Designing a minibinder against S-adenosylmethionine decarboxylase

The target was S-adenosylmethionine decarboxylase from Flavobacteriaceae, possibly a single domain of it.

Target sequence: MPDKIISKTIEAKIYSFNIWIEETEAVNLKTIFEGLLKKSAFNILKFSDYHFPIKGYTCFWLLAESHLAIHTFPDDKKSYVELSSCNKEKLDVFVNTLKNIEF

Starting binder sequence: DVQERTFRFKDEGGSDSLLLLLVAAVAHHFARMFLQYFPEDGELSEEDLEEFLDFALEILYSIPGDGADDPDFVELLEQFKSRIREAYRRARSQ

Here is the predicted structure of the unmutated complex.
């Protein structure tokens, strides 16, 4: 056996979806997107949010093996939405359902 | 709009690789969002930086739970903190 241990690198892949939307109200964002997560069968482990004084509202769902985040930019009347997932099928359901929502 | 992202880890033979993937993905997200919240030409205070870091770190530390002492996790969080503080320093110098 060689004197040095060969270090093996594992590639881990995650799928990511992002979109800009025109909704910026915290209550609407939480209600709509938590509903989408549940309809897409994501397992919500933790919800965290914060109102940054000069930027806007951020909310974050920690999911089993993924995350959903929303950051608002109210001066620009838009919000950034990002969903990651190791489960492509759940992500696709989320994305397809979201595309049917009018903001 | 769906993108595939690849994270590379040394294989140390543990079940922690999925947790490390989640930590890396979440850290990557917050590093990218820091630039969007605090663009180079925006006003940045040390208080703004610490509020952002406190929020992000609370989430990141919650992922491993009892495994927060894992050297791989510690390394990822130190890299994340260093990346954010460097970006802040560059934004202030411009």
């Amino acid at each position: 056996m060689p004197d040095k241990i060969i270090s093996k690198t594992i590639e881990a892949k995650i799928y990511s979806f992002n979109i800009w939307i025109e909704e910026t109200e915290a209550v609407n964002l939480k209600t709509i997107f938590e509903g989408l997560l549940k309809k897409s069968a994501f397992n919500i482990l933790k919800f965290s949010d914060y109102h940054f004084p000069i930027k806007g509202y951020t909310c974050f769902w920690l999911l089993a093996e993924s995350h959903l985040a929303i950051h608002t930019f109210p001066d620009d009347k838009k919000s950034y939405v990002e969903l990651s997932s190791c489960n492509k099928e759940k992500l696709d359901v989320f994305v397809n359902t979201l595309k049917n929502i009018e903001f | 709009d769906v993108q595939e992202r690849t994270f590379r880890f040394k294989d140390e033979g543990g079940s922690d690789s999925l947790l490390l993937l989640l930590v890396a993905a979440v850290a990557h997200h917050f590093a990218r969002m820091f630039l969007q919240y605090f663009p180079e030409d925006g006003e940045l205070s040390e208080e703004d930086l610490e509020e952002f870091l406190d929020f992000a770190l609370e989430i990141l530390y919650s992922i491993p739970g009892d495994g927060a002492d894992d050297p791989d996790f510690v390394e990822l969080l130190e890299q994340f903190k260093s990346r954010i503080r460097e970006a802040y320093r560059r934004a202030r110098s411009q």

All the structures and binding effects described here were computed, and none was measured.

Round 1. The first substitutions were F9A, F52K and F55L, and predicted binding was greatly reduced. In the starting binder, F9 on the first strand lay against target A12. On the second helix, F52 met the target's own F52, and F55 covered target S48, D49, Y50, F52 and T58. The variant could not be placed reliably, perhaps because it gave up so much aromatic surface at once.

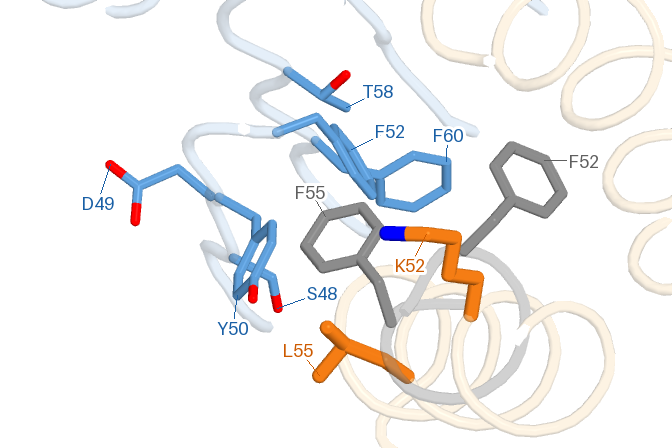
Binder F55L and F52K near target Y50, F52 and T58, with the variant laid onto the earlier pose, old side chains gray, new ones orange and target residues blue. Only one of the repeated predictions is pictured each time, with dashes for its possible hydrogen bonds; the text counts only contacts that most of the models share.

Round 2. With D1M, E51I and F52D, the binder was predicted to bind far more weakly. D1 and E51 had only grazed the target, whereas F52D put a charge where aromatic rings had met. That seemed the likeliest cost, but no dependable pose emerged to check it against.

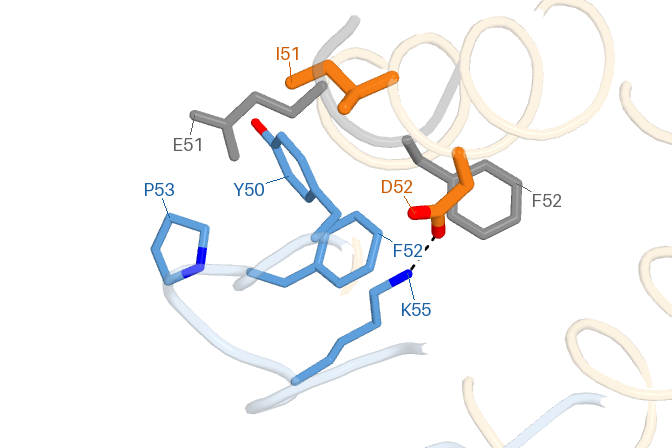
Binder E51I and F52D beside target Y50, F52, P53 and K55.

Round 3. D1N, F9L, D11Y and H29T together improved predicted binding. L9 and Y11 kept the backbone hydrogen bonds to the target strand. L9 moved from target A12 to I10, and Y11 added T9 to its contacts with K8 and I10, probably giving this strand better nonpolar cover. On the first helix, T29 traded the histidine's hydrogen bonds with target H71 and E82 for one with H67. N1 remained peripheral. This variant became the parent sequence.

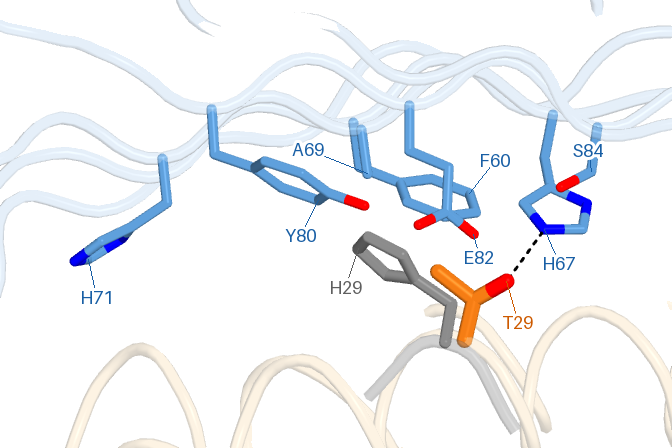
Binder H29T among target H67, A69, H71 and E82.

Round 4. Next came G13T, Y37M and F38E, which left predicted binding essentially unchanged. T13 made a backbone hydrogen bond with target I6, and M37 touched target F52 and H71 where the tyrosine had touched T58 and H71. E38 lost the phenylalanine's contact with target K55. Gains and losses may have cancelled, and the parent sequence stayed.

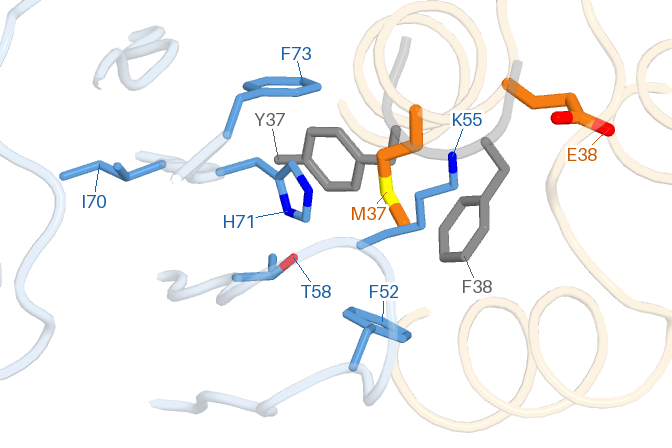
Binder Y37M and F38E near target F52, K55, T58 and H71.

Round 5. A variant carrying V2F, K10L and M33L was predicted to bind much more weakly. V2 had nestled against target F17 and L91, but the larger F2 found no lasting contact. Position 10 lost target S7, and position 33 moved from target A69 to H71. The whole pose shifted and binder Q3 lost its backbone bond to target S16, suggesting disturbed strand pairing.

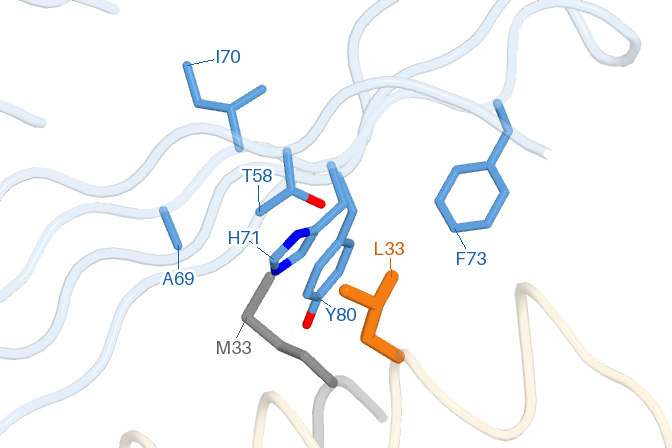
Binder M33L near target A69, H71 and Y80.

Round 6. F30W, R32A, Y37F and F38E sharply reduced predicted binding. In the parent sequence, F30 rested on target F60, Y37 on T58 and H71, and F38 on K55, while R32 made a hydrogen bond to target Y80 and a salt bridge to E82. Alanine could make neither bond, and tryptophan may have crowded its site, but the pose was too uncertain to tell.

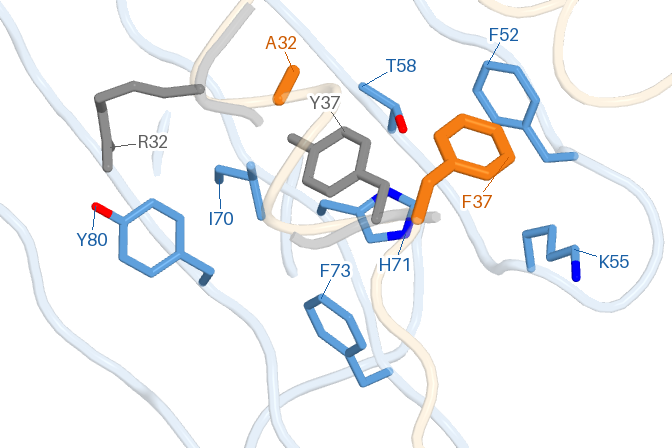
Binder Y37F and R32A near target T58, H71 and Y80, with the variant laid onto the earlier pose.

Round 7. After F7Y, L21F and E51T, predicted binding was about the same. Y7 behaved like the phenylalanine, bonding to the backbone of target A12 and leaning on I14. F21 reached beyond target A12 to I14 and C86, while T51 lost the glutamate's hydrogen bond to target Y50. The broader contact brought no net gain, and these substitutions were not kept.

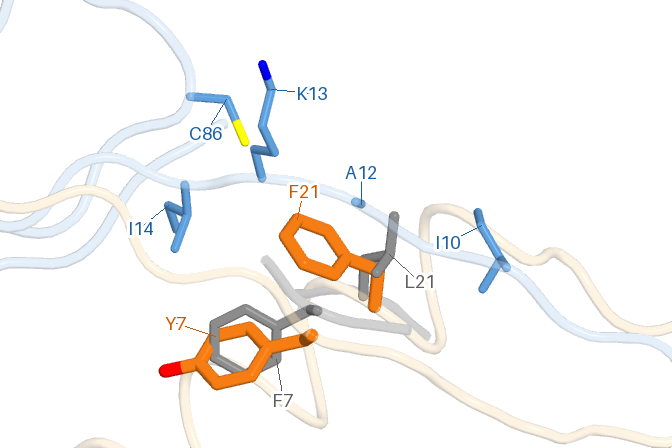
Binder F7Y and L21F beside target A12, I14 and C86.

Round 8. The combination of E4D, F52L and E58D was predicted to bind more weakly. D4 preserved the salt bridge to target K13 and the contact with Y15, and L52 still met target F52. D58 lost only a faint contact with target K46 and S48. Although binder F38 also left target K55, the contacts offered no clear explanation.

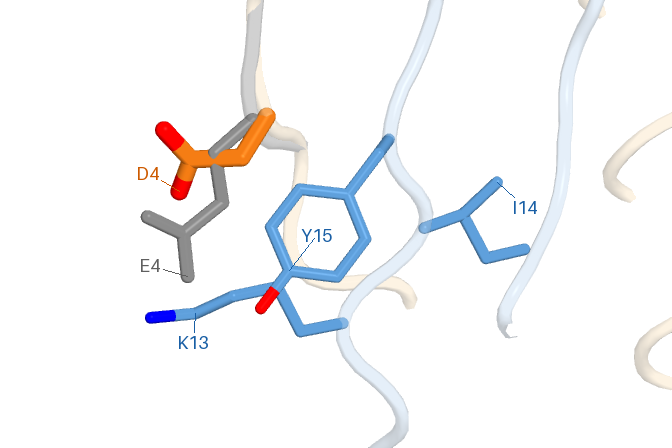
Binder E4D with target K13, I14 and Y15.

Round 9. Q3S, R5K and L22Q gave a binder predicted to bind more tightly. S3 and K5 retained their backbone bonds to target S16 and I14. On the first helix, Q22 stayed against target L62 and added a hydrogen bond to the backbone of L63, which leucine's side chain could not make. That bond was a plausible source of the gain, though it was never tested alone. All three substitutions entered the parent sequence.

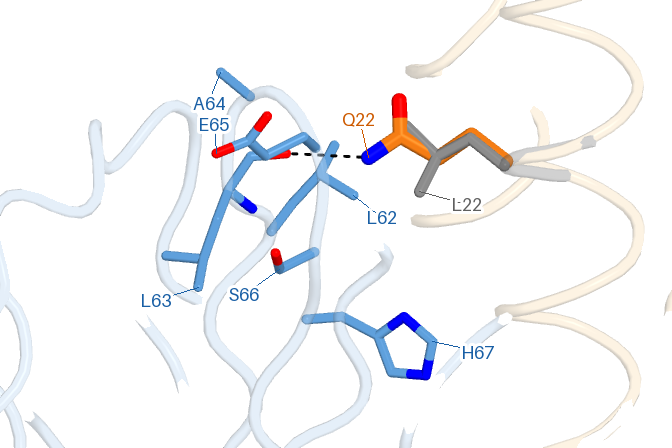
Binder L22Q beside target L62, L63, E65 and S66.

Round 10. With L9S, Y11L and F52M, predicted binding was reduced. The strand's backbone bonds survived, but S9 no longer covered target I10, and L11 kept I10 while losing side-chain contact with K8 and T9. M52 still touched target F52. The inference was that backbone pairing here benefits from substantial side chains lying over it.

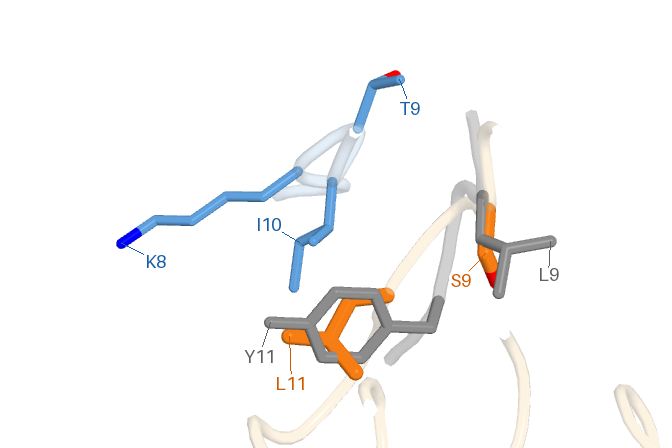
Binder Y11L and L9S along target K8, T9 and I10.

Round 11. V2E, S17P and S62D made no appreciable difference to predicted binding. E2 exchanged nonpolar contact with target F17 and L91 for a salt bridge to K88, but also sat near the like charge of D92. P17 still touched target I10, and D62 turned a contact with target K46 into a salt bridge. Exposed charge pairs often yield little because they compete with water. The parent sequence was retained.

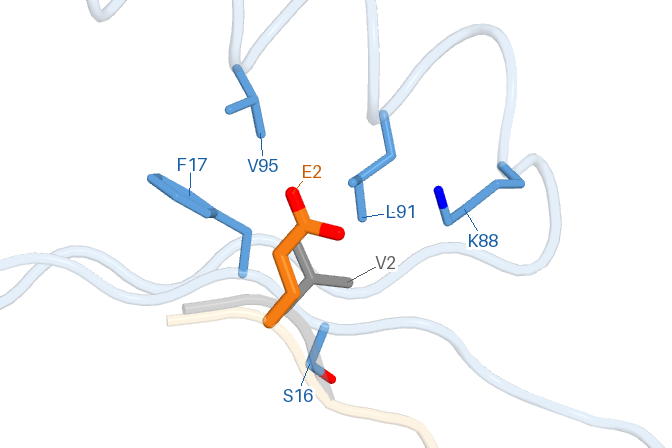
Binder V2E near target F17, K88 and L91.

Round 12. Substituting T29N, E40D and D48E left the binder predicted to bind far more weakly. N29 still touched target H67 but hydrogen-bonded to E82 instead. Positions 40 and 48 had little contact before or after. Farther away, binder E4 lost its salt bridge to target K13, L9 left I10, and Y11 left T9, so the cost may have come through a loosened strand.

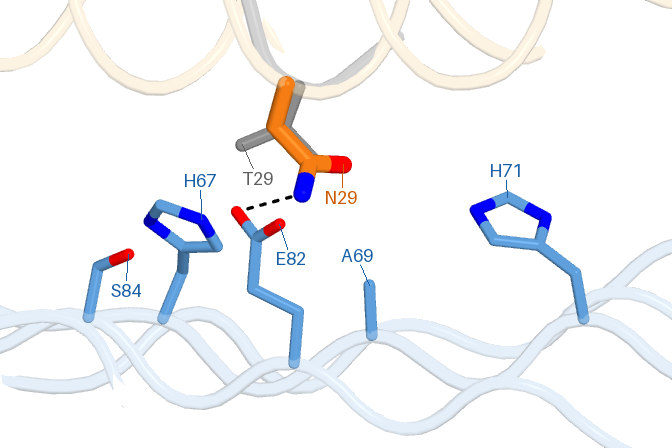
Binder T29N among target H67, A69 and E82.

Round 13. N1R, Q22F, Y37Q and F55H reduced predicted binding by a large margin. R1 kept a backbone bond to target N18, and Q37 kept a hydrogen bond to H71. F22 spread onto target E65 and S66 but lost the bond to L63. H55 held only target Y50 out of the broad patch phenylalanine had covered. These last two changes were the most visible suspects.

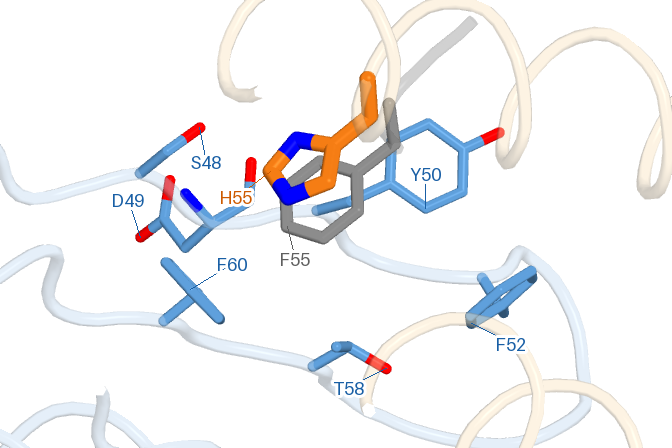
Binder F55H over target S48, D49, Y50, F52 and T58.

Round 14. When E4W, A25K and F38Y were introduced, predicted binding was much reduced. W4 still lay on target K13 and Y15 but could not form the salt bridge, and Y38 lost target F52 and K55. K25 brought a long, charged side chain against the nonpolar target I14, where alanine had hardly made contact. That was probably a poor match, and nearby binder L21 lost target A12.

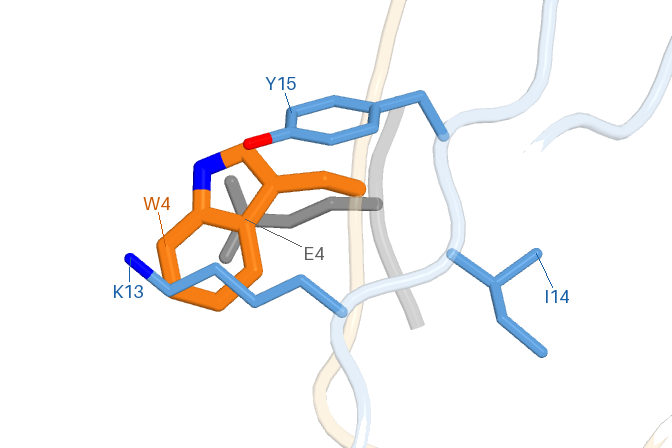
Binder E4W with target K13, I14 and Y15.

Round 15. The variant with V2E, Q36V and Y37M was predicted to bind more tightly. E2 again paired with target K88, close to D92. Whereas Q36 had only brushed target Y80, V36 sat against W20, F73 and Y80, an aromatic cluster suited to a nonpolar side chain. M37 gave up a hydrogen bond to target H71 but lay against it and F52, and binder M33 gained target H71 and Y80. Since V2E and Y37M had each appeared in neutral rounds, Q36V was the likeliest contributor, though it was not isolated. This became the parent sequence.

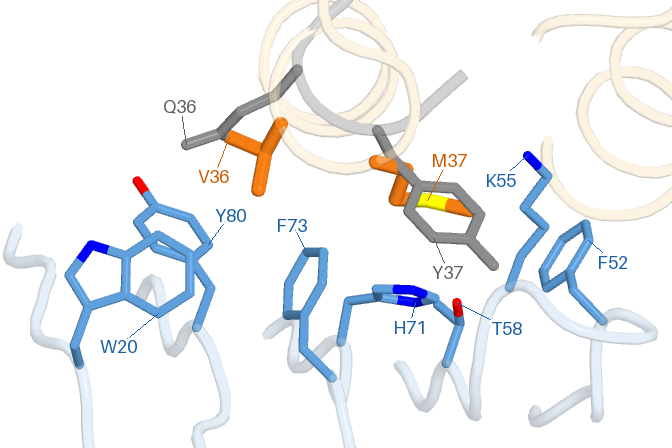
Binder Y37M and Q36V among target W20, F52, H71, F73 and Y80.

Round 16. For S3L, Q22F and E51Y, predicted binding was strongly reduced. L3 kept its backbone bond to target S16. F22 once more gained target E65 and S66 at the expense of the bond to L63, and Y51 lost both the hydrogen bond to target Y50 and the contact with F52. As in round 13, a ring at position 22 seemed a poor replacement for glutamine beside this target loop.

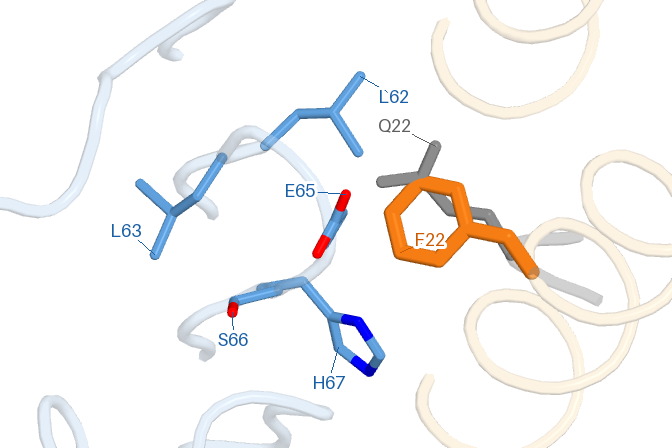
Binder Q22F beside target L62, L63, E65 and S66.

Round 17. E4M, F7H and F55H produced a binder predicted to bind much more weakly. The first strand appeared to slide out of register: M4 left target K13 and Y15 for F17 and L91, H7 paired with target I14 instead of A12, and N1 with W20 instead of N18. Binder E2 lost its salt bridge to target K88. H55 kept most of its patch this time but missed target F52, as it had before.

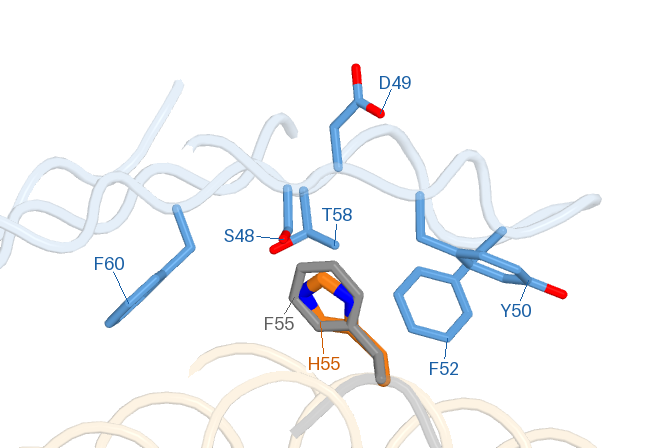
Binder F55H near target S48, D49, Y50, F52 and T58.

Round 18. With R8N, T29N and M37L, predicted binding was greatly reduced. N8 lost the arginine's salt bridge to target E11, and L37 exchanged target F52 for F73 while staying on H71. N29 kept the hydrogen bond to target H67, so losing that bond could not explain both asparagine variants. What they shared included new contact with target E82 and the departure of binder L9 and Y11 from target I10 and T9.

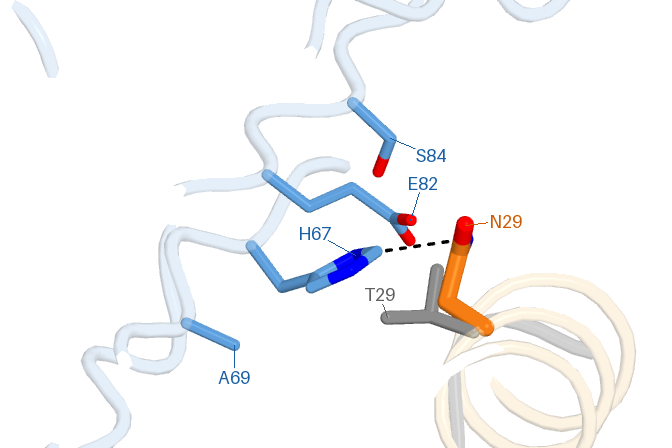
Binder T29N with target H67, A69, E82 and S84.

The best design was the parent sequence from round 15, which combined the substitutions of rounds 3, 9 and 15. It had a confidently modelled interface and was predicted to bind far more tightly than the starting binder.

Final binder sequence: NESEKTFRLKYEGGSDSLLLLQVAAVAHTFARMFLVMFPEDGELSEEDLEEFLDFALEILYSIPGDGADDPDFVELLEQFKSRIREAYRRARSQ

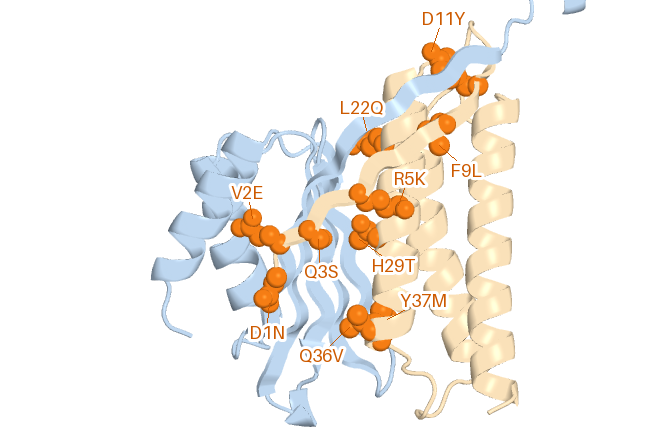
The final complex, with the target pale blue, the binder pale orange and side chains that differ from the start as orange spheres.

Although substitutions were only tested in groups, the predictions favored a consistent picture. The binder's first strand paired with the target backbone from I6 to N18. It did best with an aromatic residue at 7 against target I14, leucine at 9 and tyrosine at 11 over target I10, and E4 and R8 opposite target K13 and E11.

On the binder's first helix, the predictions favored glutamine at 22 to bond with the backbone of target L63, threonine at 29 beside target H67, and arginine at 32 opposite target E82. Nonpolar V26 and F30 covered target F60, while M33, V36 and M37 met the patch around target W20, F52, H71, F73 and Y80. On the second helix, F55 spanned target S48 to F52 and T58, with I59 and I63 against target F60 and L62.

The predictions argued against variants that replaced binder F52 or F55, put a small residue at 9, or carried a ring at 22, lysine at 25 or asparagine at 29. New salt bridges at the edges brought no clear gain by themselves. Above all, the predictions favored keeping the strand in register, with nonpolar side chains covering the target's aromatic residues.